Designing a minibinder against a Mesorhizobium TIGR02301 family protein

The site on this TIGR02301 family protein, from an unclassified Mesorhizobium, poses a problem of mixed chemistry. Its helices present arginines, acidic groups and a few hydrophobic side chains, so a binder has to reconcile both kinds of charge with close packing. Every structure and outcome here is computed, and none has been tested by experiment.

Target sequence, possibly one domain of the protein: MLKSISVPICLAAVLTAVPSQAQTQEEIENLADAAGSAAADFEACGRSSMARRIKGRFESLAAICASGNAGEDAALNAFSLGYSNRLNDISDQGGTCRGNYQSRFDVIMDGLRRAYKSC

Starting binder, 80 residues: MTVEEIKSLFKDAKTYESVEKAVPELVAIVKSKDVEDEKLLEAAEIVLENLKQKFPSDPERNERLARKIGALLFLASGNQ

Backbone model:
Amino acid sequence: MLKSISVPICLAAVLTAVPSQAQTQEEIENLADAAGSAAADFEACGRSSMARRIKGRFESLAAICASGNAGEDAALNAFSLGYSNRLNDISDQGGTCRGNYQSRFDVIMDGLRRAYKSC
Amino acid sequence: MTVEEIKSLFKDAKTYESVEKAVPELVAIVKSKDVEDEKLLEAAEIVLENLKQKFPSDPERNERLARKIGALLFLASGNQ
């Protein structure tokens, strides 16, 4: 079924085949802000164990799935930035220590697991 | 898995290569036991402290190697 793939579908095939690794790095960096921000919230609300587990799993994702040393560094820097930005927001405006720690933790960890599986 | 087991695996390792050669044994221990995430994080920290003590002149390499080892332990744990 490749009859119509001569010129314009070759471009589409290239897009689907090549960008998967770039999408993995972009996905890791997009998760970094959410994971870093969540770790800051958990730390600020006395959930240091959850914060350490998020950080550890994110670091593992970066070490295995990022695009080389530069990609690993970019991912870790993005995590640190999300963390520090959220701590600054908490310091300026107050945070919230209401309720759904386990659910938020599970969502973040599931996102990290899915990103690992797509690498 | 105990702190003592981890320390003993790396006790005689004097180079980065010999540290790396000891890693498969640590991975095997994690595969053979049901090791919880907090113990895996502790193991990675013990490895990093060992690397800092052995190779104080290359902190970036130590951190990167410790992260790689920690990632291998998480993969071995089946908690992926």
């Amino acid at each position: 079924m490749l009859k119509s793939i001569s010129v314009p579908i070759c471009l589409a095939a290239v897009l689907t085949a090549v960008p998967s690794q770039a999408q993995t790095q972009e996905e890791i960096e997009n998760l970094a802000d959410a994971a870093g921000s969540a770790a800051a919230d958990f730390e600020a609300c006395g959930r240091s164990s959850m914060a350490r587990r998020i950080k550890g799993r994110f670091e593992s994702l970066a070490a295995i799935c990022a695009s080389g040393n530069a990609g690993e560094d970019a991912a870790l820097n993005a995590f640190s930035l999300g963390y520090s930005n959220r701590l600054n927001d908490i310091s300026d405006q107050g945070g919230t220590c209401r309720g759904n720690y386990q659910s938020r933790f599970d969502v973040i960890m599931d996102g990290l697991r899915r990103a690992y599986k797509s690498c | 898995m105990t702190v003592e087991e981890i320390k003993s695996l790396f006790k005689d390792a004097k180079t980065y290569e010999s540290v790396e050669k000891a890693v498969p044994e640590l991975v095997a221990i994690v595969k053979s036991k049901d090791v919880e995430d907090e113990k895996l994080l502790e193991a990675a920290e013990i490895v990093l402290e060992n690397l800092k003590q052995k190779f104080p002149s290359d902190p970036e390499r130590n951190e990167r190697l410790a992260r790689k080892i920690g990632a291998l332990l998480f993969l071995a744990s089946g908690n992926q």

The binder meets the target through its third and fourth helices. Swaps are always in the binder, and each variant is built on and compared with the running best, initially the starting design.

Variant 1. R67->L replaces a helix 4 arginine that packs against target E59 and L76 and forms a salt bridge with E72. The swap is expected to reduce affinity sharply, and no reliable binding pose emerges. Leucine is hydrophobic but shorter and uncharged, so the lost reach and charge pairing probably matter.

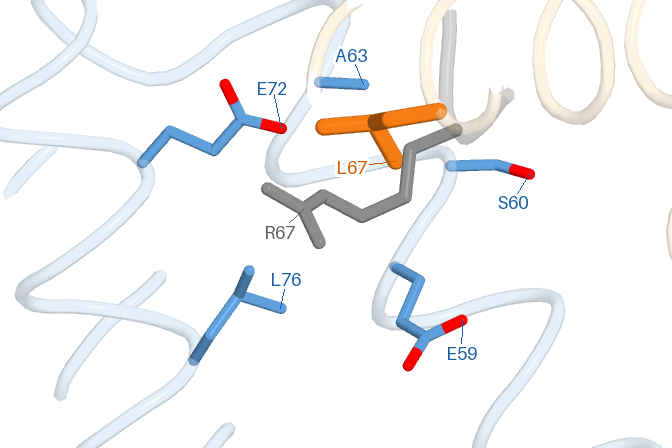
R67->L with target E59, S60, A63, E72 and L76; close-ups show old side chains in gray, new ones in orange and target residues in blue. In every panel, a dashed line is a polar contact in that particular model; some don't hold up in repeat predictions, and the text doesn't count them.

Variant 2. G70->L adds a side chain in helix 4, where glycine only grazes target S60. The modelled interface improves, and this becomes the running best. L70 rests on target G56, plausibly filling the space over a residue with no side chain. Leucine also suits a helix better than glycine does.

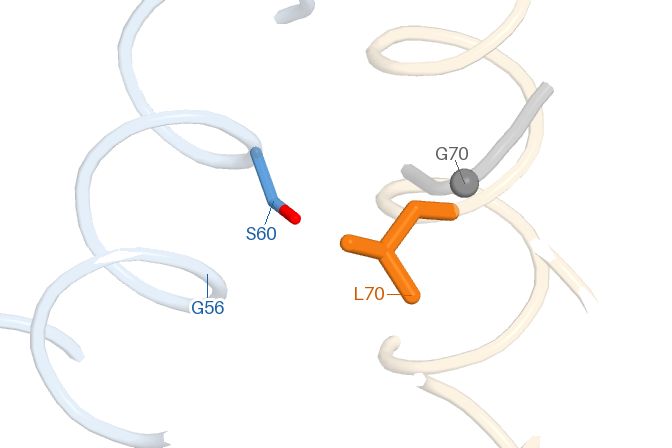
G70->L with target G56 and S60.

Variant 3. L75->A shortens a helix 4 residue that leans on target Y116. The calculation strongly disfavors it. A75 makes no lasting target contact here, suggesting that in this particular design the leucine is needed to reach the aromatic ring.

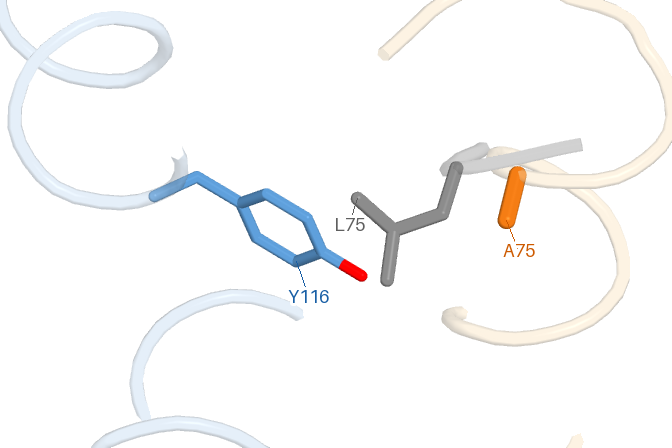
L75->A with target Y116.

Variant 4. S8->A alters a helix 1 residue that has no stable contact with the target. Predicted affinity is about the same, and the swap is not kept. Alanine also stays off the interface, which fits the neutral result.

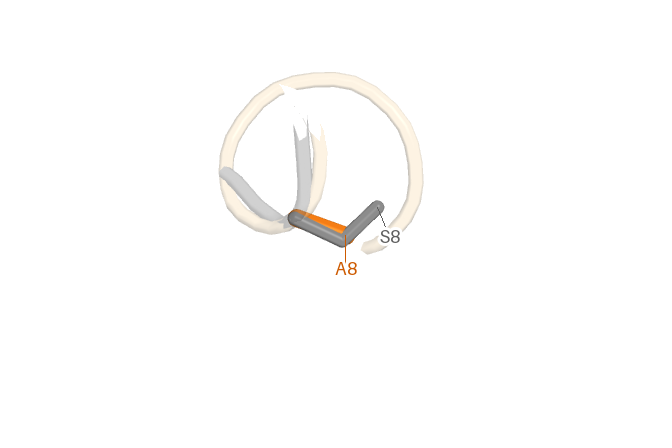
S8->A, with no target residue near enough to draw.

Variant 5. R67->E + L70->Y + A71->R changes three helix 4 residues: the partner of target E72, the leucine over target G56, and an alanine set against target S60 and I64. The variant is far less likely to bind, by the model, which cannot place it with confidence. Repulsion between E67 and the target's glutamates is plausible, as is crowding at 70 or 71, but the effects cannot be separated.

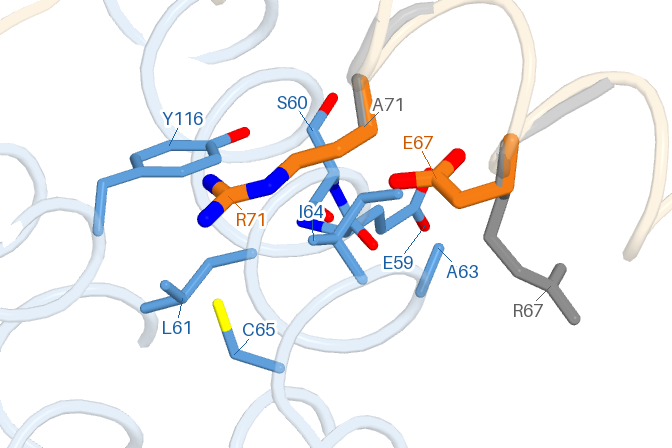
R67->E and A71->R with target residues including E59, S60 and I64.

Variant 6. K68->R + L70->F + N79->G again involves the leucine on target G56, along with binder K68, which brushes target A63 and I64, and binder N79, which now just brushes target R57. The result is greatly inferior by the score, with no dependable pose. A rigid ring may fit poorly at 70, or glycine may loosen the end of helix 4; neither is tested alone.

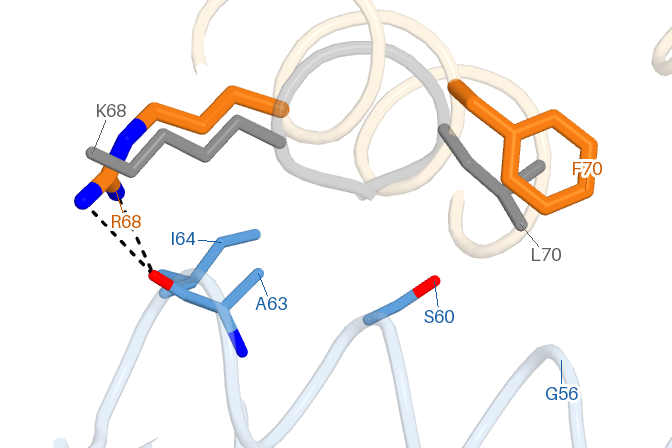
L70->F and K68->R with target G56, S60, A63 and I64.

Variant 7. D37->L + E38->K + Q80->L changes two helix 3 acids and the terminal residue. Binder D37 forms salt bridges with target R53 and R57, while E38 lightly touches target S49 and R53, and Q80 skims target R57, R113 and Y116. The modelled interface deteriorates badly, leaving no credible pose. Removing two negative charges and adding a positive one beside the target's arginines is a likely cause, though Q80->L may contribute.

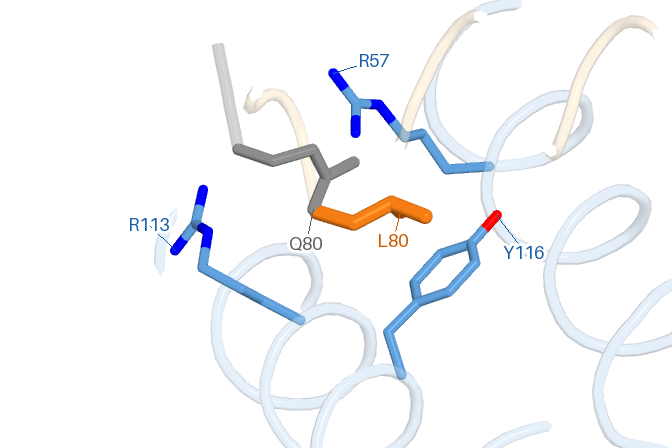
Q80->L with target R57, R113 and Y116.

Variant 8. F74->Y adds a hydroxyl to the helix 4 ring that lies against target G56, R57 and S60. The calculation rates the two about equally, so phenylalanine stays. Y74 keeps the same three neighbors, suggesting that the ring does the packing and the hydroxyl adds little.

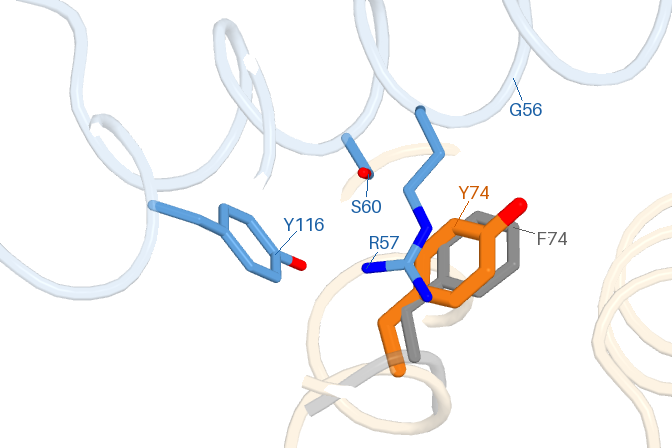
F74->Y with target G56, R57, S60 and Y116.

Variant 9. A71->S adds a hydroxyl to the methyl group that meets target S60 and I64. A large drop in affinity is predicted, and the binder's placement becomes uncertain. The position appears snug, and a polar group beside isoleucine may give up water without gaining a good hydrogen bond.

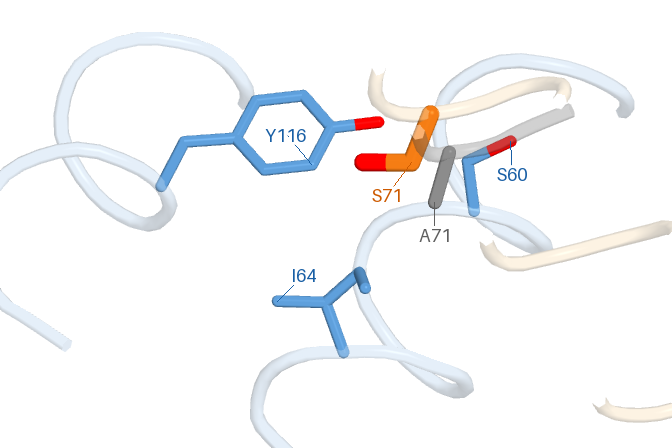
A71->S with target S60, I64 and Y116.

Variant 10. S18->E + K31->Q + G78->D changes two residues in helix 2 and one in helix 4, none in steady contact with the target. The combination is expected to enhance affinity, and all three swaps enter the running best. D78 forms a salt bridge with target R57, while E18 and Q31 remain off the interface. That bridge is the most direct explanation, although the other swaps also make the binder more negative and may share the credit.

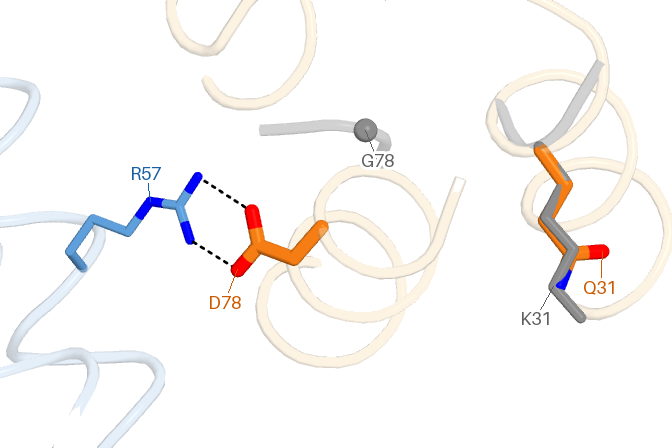
G78->D and K31->Q, with target R57.

Variant 11. A71->H puts an imidazole ring where alanine packs against target S60 and I64. By the model, binding is much less likely, and no convincing pose is found. Histidine is both larger and more polar, probably a poor match for so close a contact.

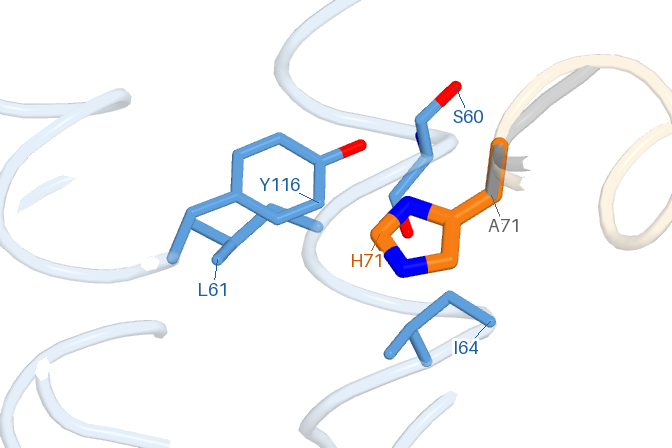
A71->H with target S60, L61, I64 and Y116.

Variant 12. E20->N + R67->E + L72->Q reverses the charge that pairs with target E72 and changes two binder residues, in helices 2 and 4, that lack regular target contacts. The variant is heavily disfavored by the calculation and has no trustworthy pose. Loss of R67 could suffice, given variant 1, though replacing the hydrophobic L72 might also disturb the binder's fold.

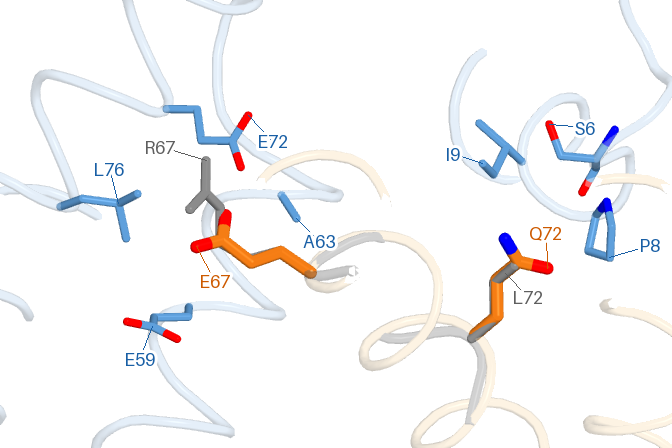
R67->E and L72->Q with target residues including E59, A63, E72 and L76.

Variant 13. E60->D + A71->M + D78->Y alters three helix 4 residues. Binder E60 sits near the like-charged target D73, A71 meets target S60 and I64, and D78 pairs with target R57. The modelled interface deteriorates severely, with no well-defined pose. Methionine may overfill position 71 and tyrosine cannot form a salt bridge, so any benefit of shortening E60 would be hidden.

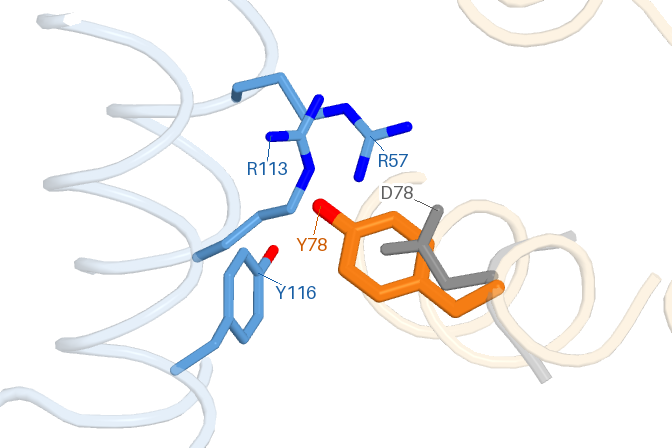
D78->Y with target R57, R113 and Y116.

Variant 14. I6->V + P59->S + L75->A trims the leucine on target Y116 and changes two residues without steady target contacts, in helices 1 and 4. This variant is superior by the score and becomes the running best with all three swaps. V6 and S59 stay clear of the target, but A75 now packs on Y116, unlike in variant 3. The contacts do not explain the reversal. The accompanying swaps, or those inherited from variant 10, may let helix 4 settle differently.

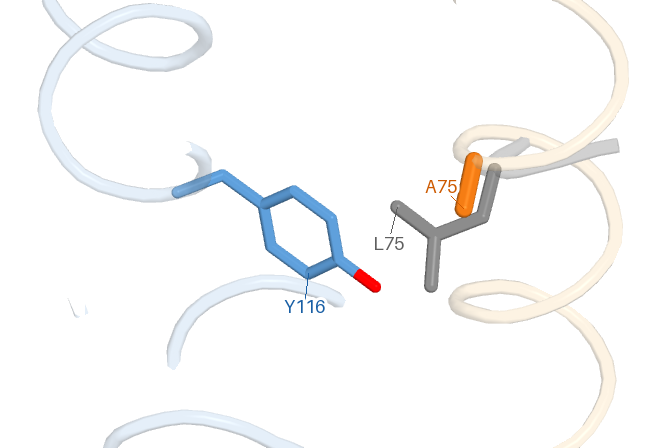
L75->A with target Y116.

Variant 15. R64->L + L70->F + A71->G replaces the helix 4 arginine that packs on target N69 and bridges to E72 and D73, plus the residues over target G56 and over S60 and I64. Affinity is expected to fall steeply, and the model settles on no reliable pose. Lost salt bridges, a bulkier residue at 70 and a missing methyl at 71 could each be responsible.

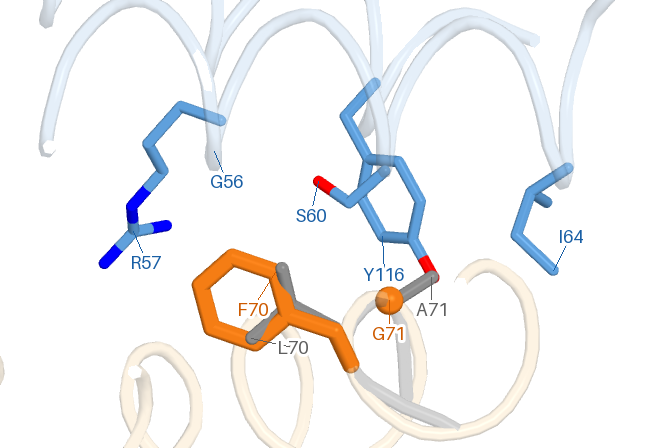
L70->F and A71->G with target G56, R57, S60, I64 and Y116.

Variant 16. A71->V enlarges the side chain facing target S60 and I64 while keeping it nonpolar. The calculation disfavors it by a wide margin and yields no confident placement. Polarity therefore cannot be the whole problem at 71. Serine, histidine and valine all exceed alanine in size, which points to limited room, and all are weaker helix formers.

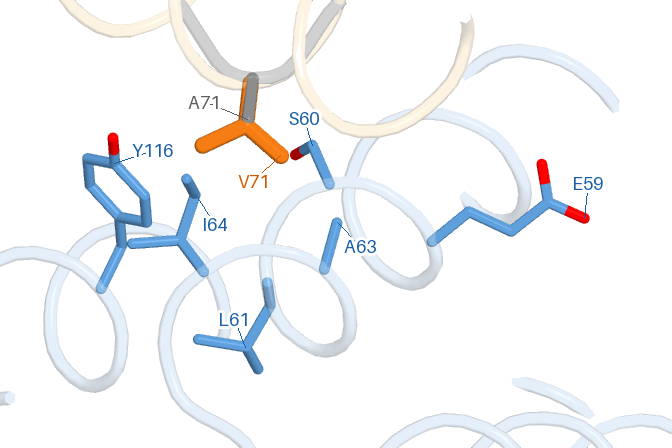
A71->V with target residues including S60, A63 and I64.

Variant 17. F74->W enlarges the ring lying on target G56, R57 and S60. The score is essentially unchanged, and the swap is not adopted. W74 keeps G56 and R57 but loses S60. Elsewhere, binder D78 gains packing against target R113 while binder D37 loses its salt bridge to R57, so gains and losses may cancel.

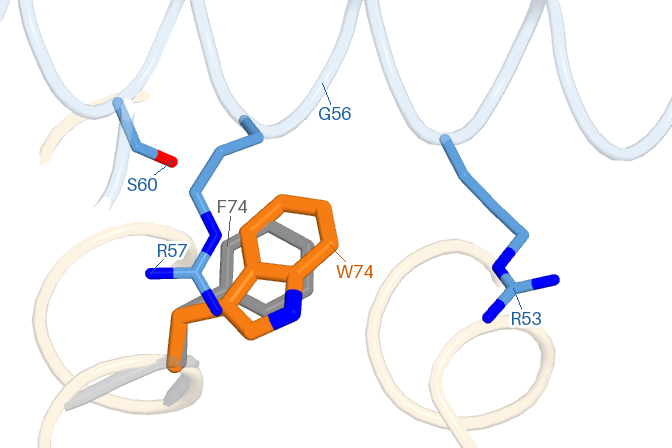
F74->W with target R53, G56, R57 and S60.

The best design overall is variant 14, which carries I6->V + S18->E + K31->Q + P59->S + G70->L + L75->A + G78->D. Its interface is confidently modelled, and it is predicted to bind far better than the starting design.

Final binder: MTVEEVKSLFKDAKTYEEVEKAVPELVAIVQSKDVEDEKLLEAAEIVLENLKQKFPSDSERNERLARKILALLFAASDNQ

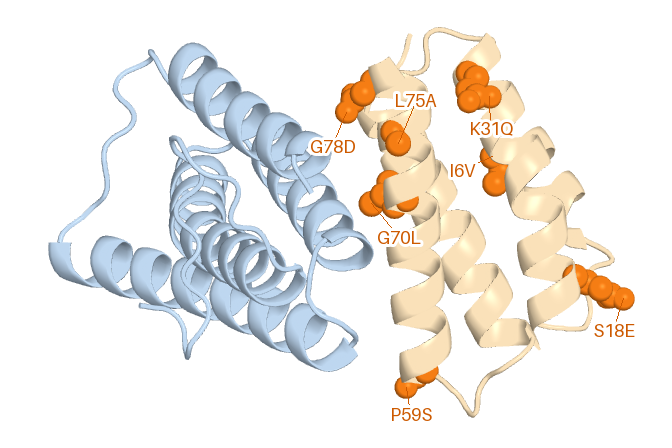
The final complex, with the target in pale blue, the binder in pale orange and side chains that differ from the start as orange spheres.

For this target, the predictions favor matching each charged patch with its opposite. Binder D37 pairs with target R53 and R57, and D78 with R57 and, in the final model, R113. Nearby, binder E38 hydrogen-bonds to target S49 and L41 packs on R52 and R53. On the acidic side, binder R67 pairs with target E72, and R64 with E72 and D73. Of these charges, only R67 is tested alone.

Between the patches, the models favor careful sizing: leucine at binder position 70 over target G56, alanine at 71 against target S60 and I64, and an aromatic ring at 74, where phenylalanine, tyrosine and tryptophan fare similarly. Position 75 should keep a nonpolar contact with target Y116, with alanine sufficing only in the later design. The predictions argue against replacing R67, against anything larger or more polar than alanine at 71 and, less certainly, against aromatics at 70 or removing the other paired charges.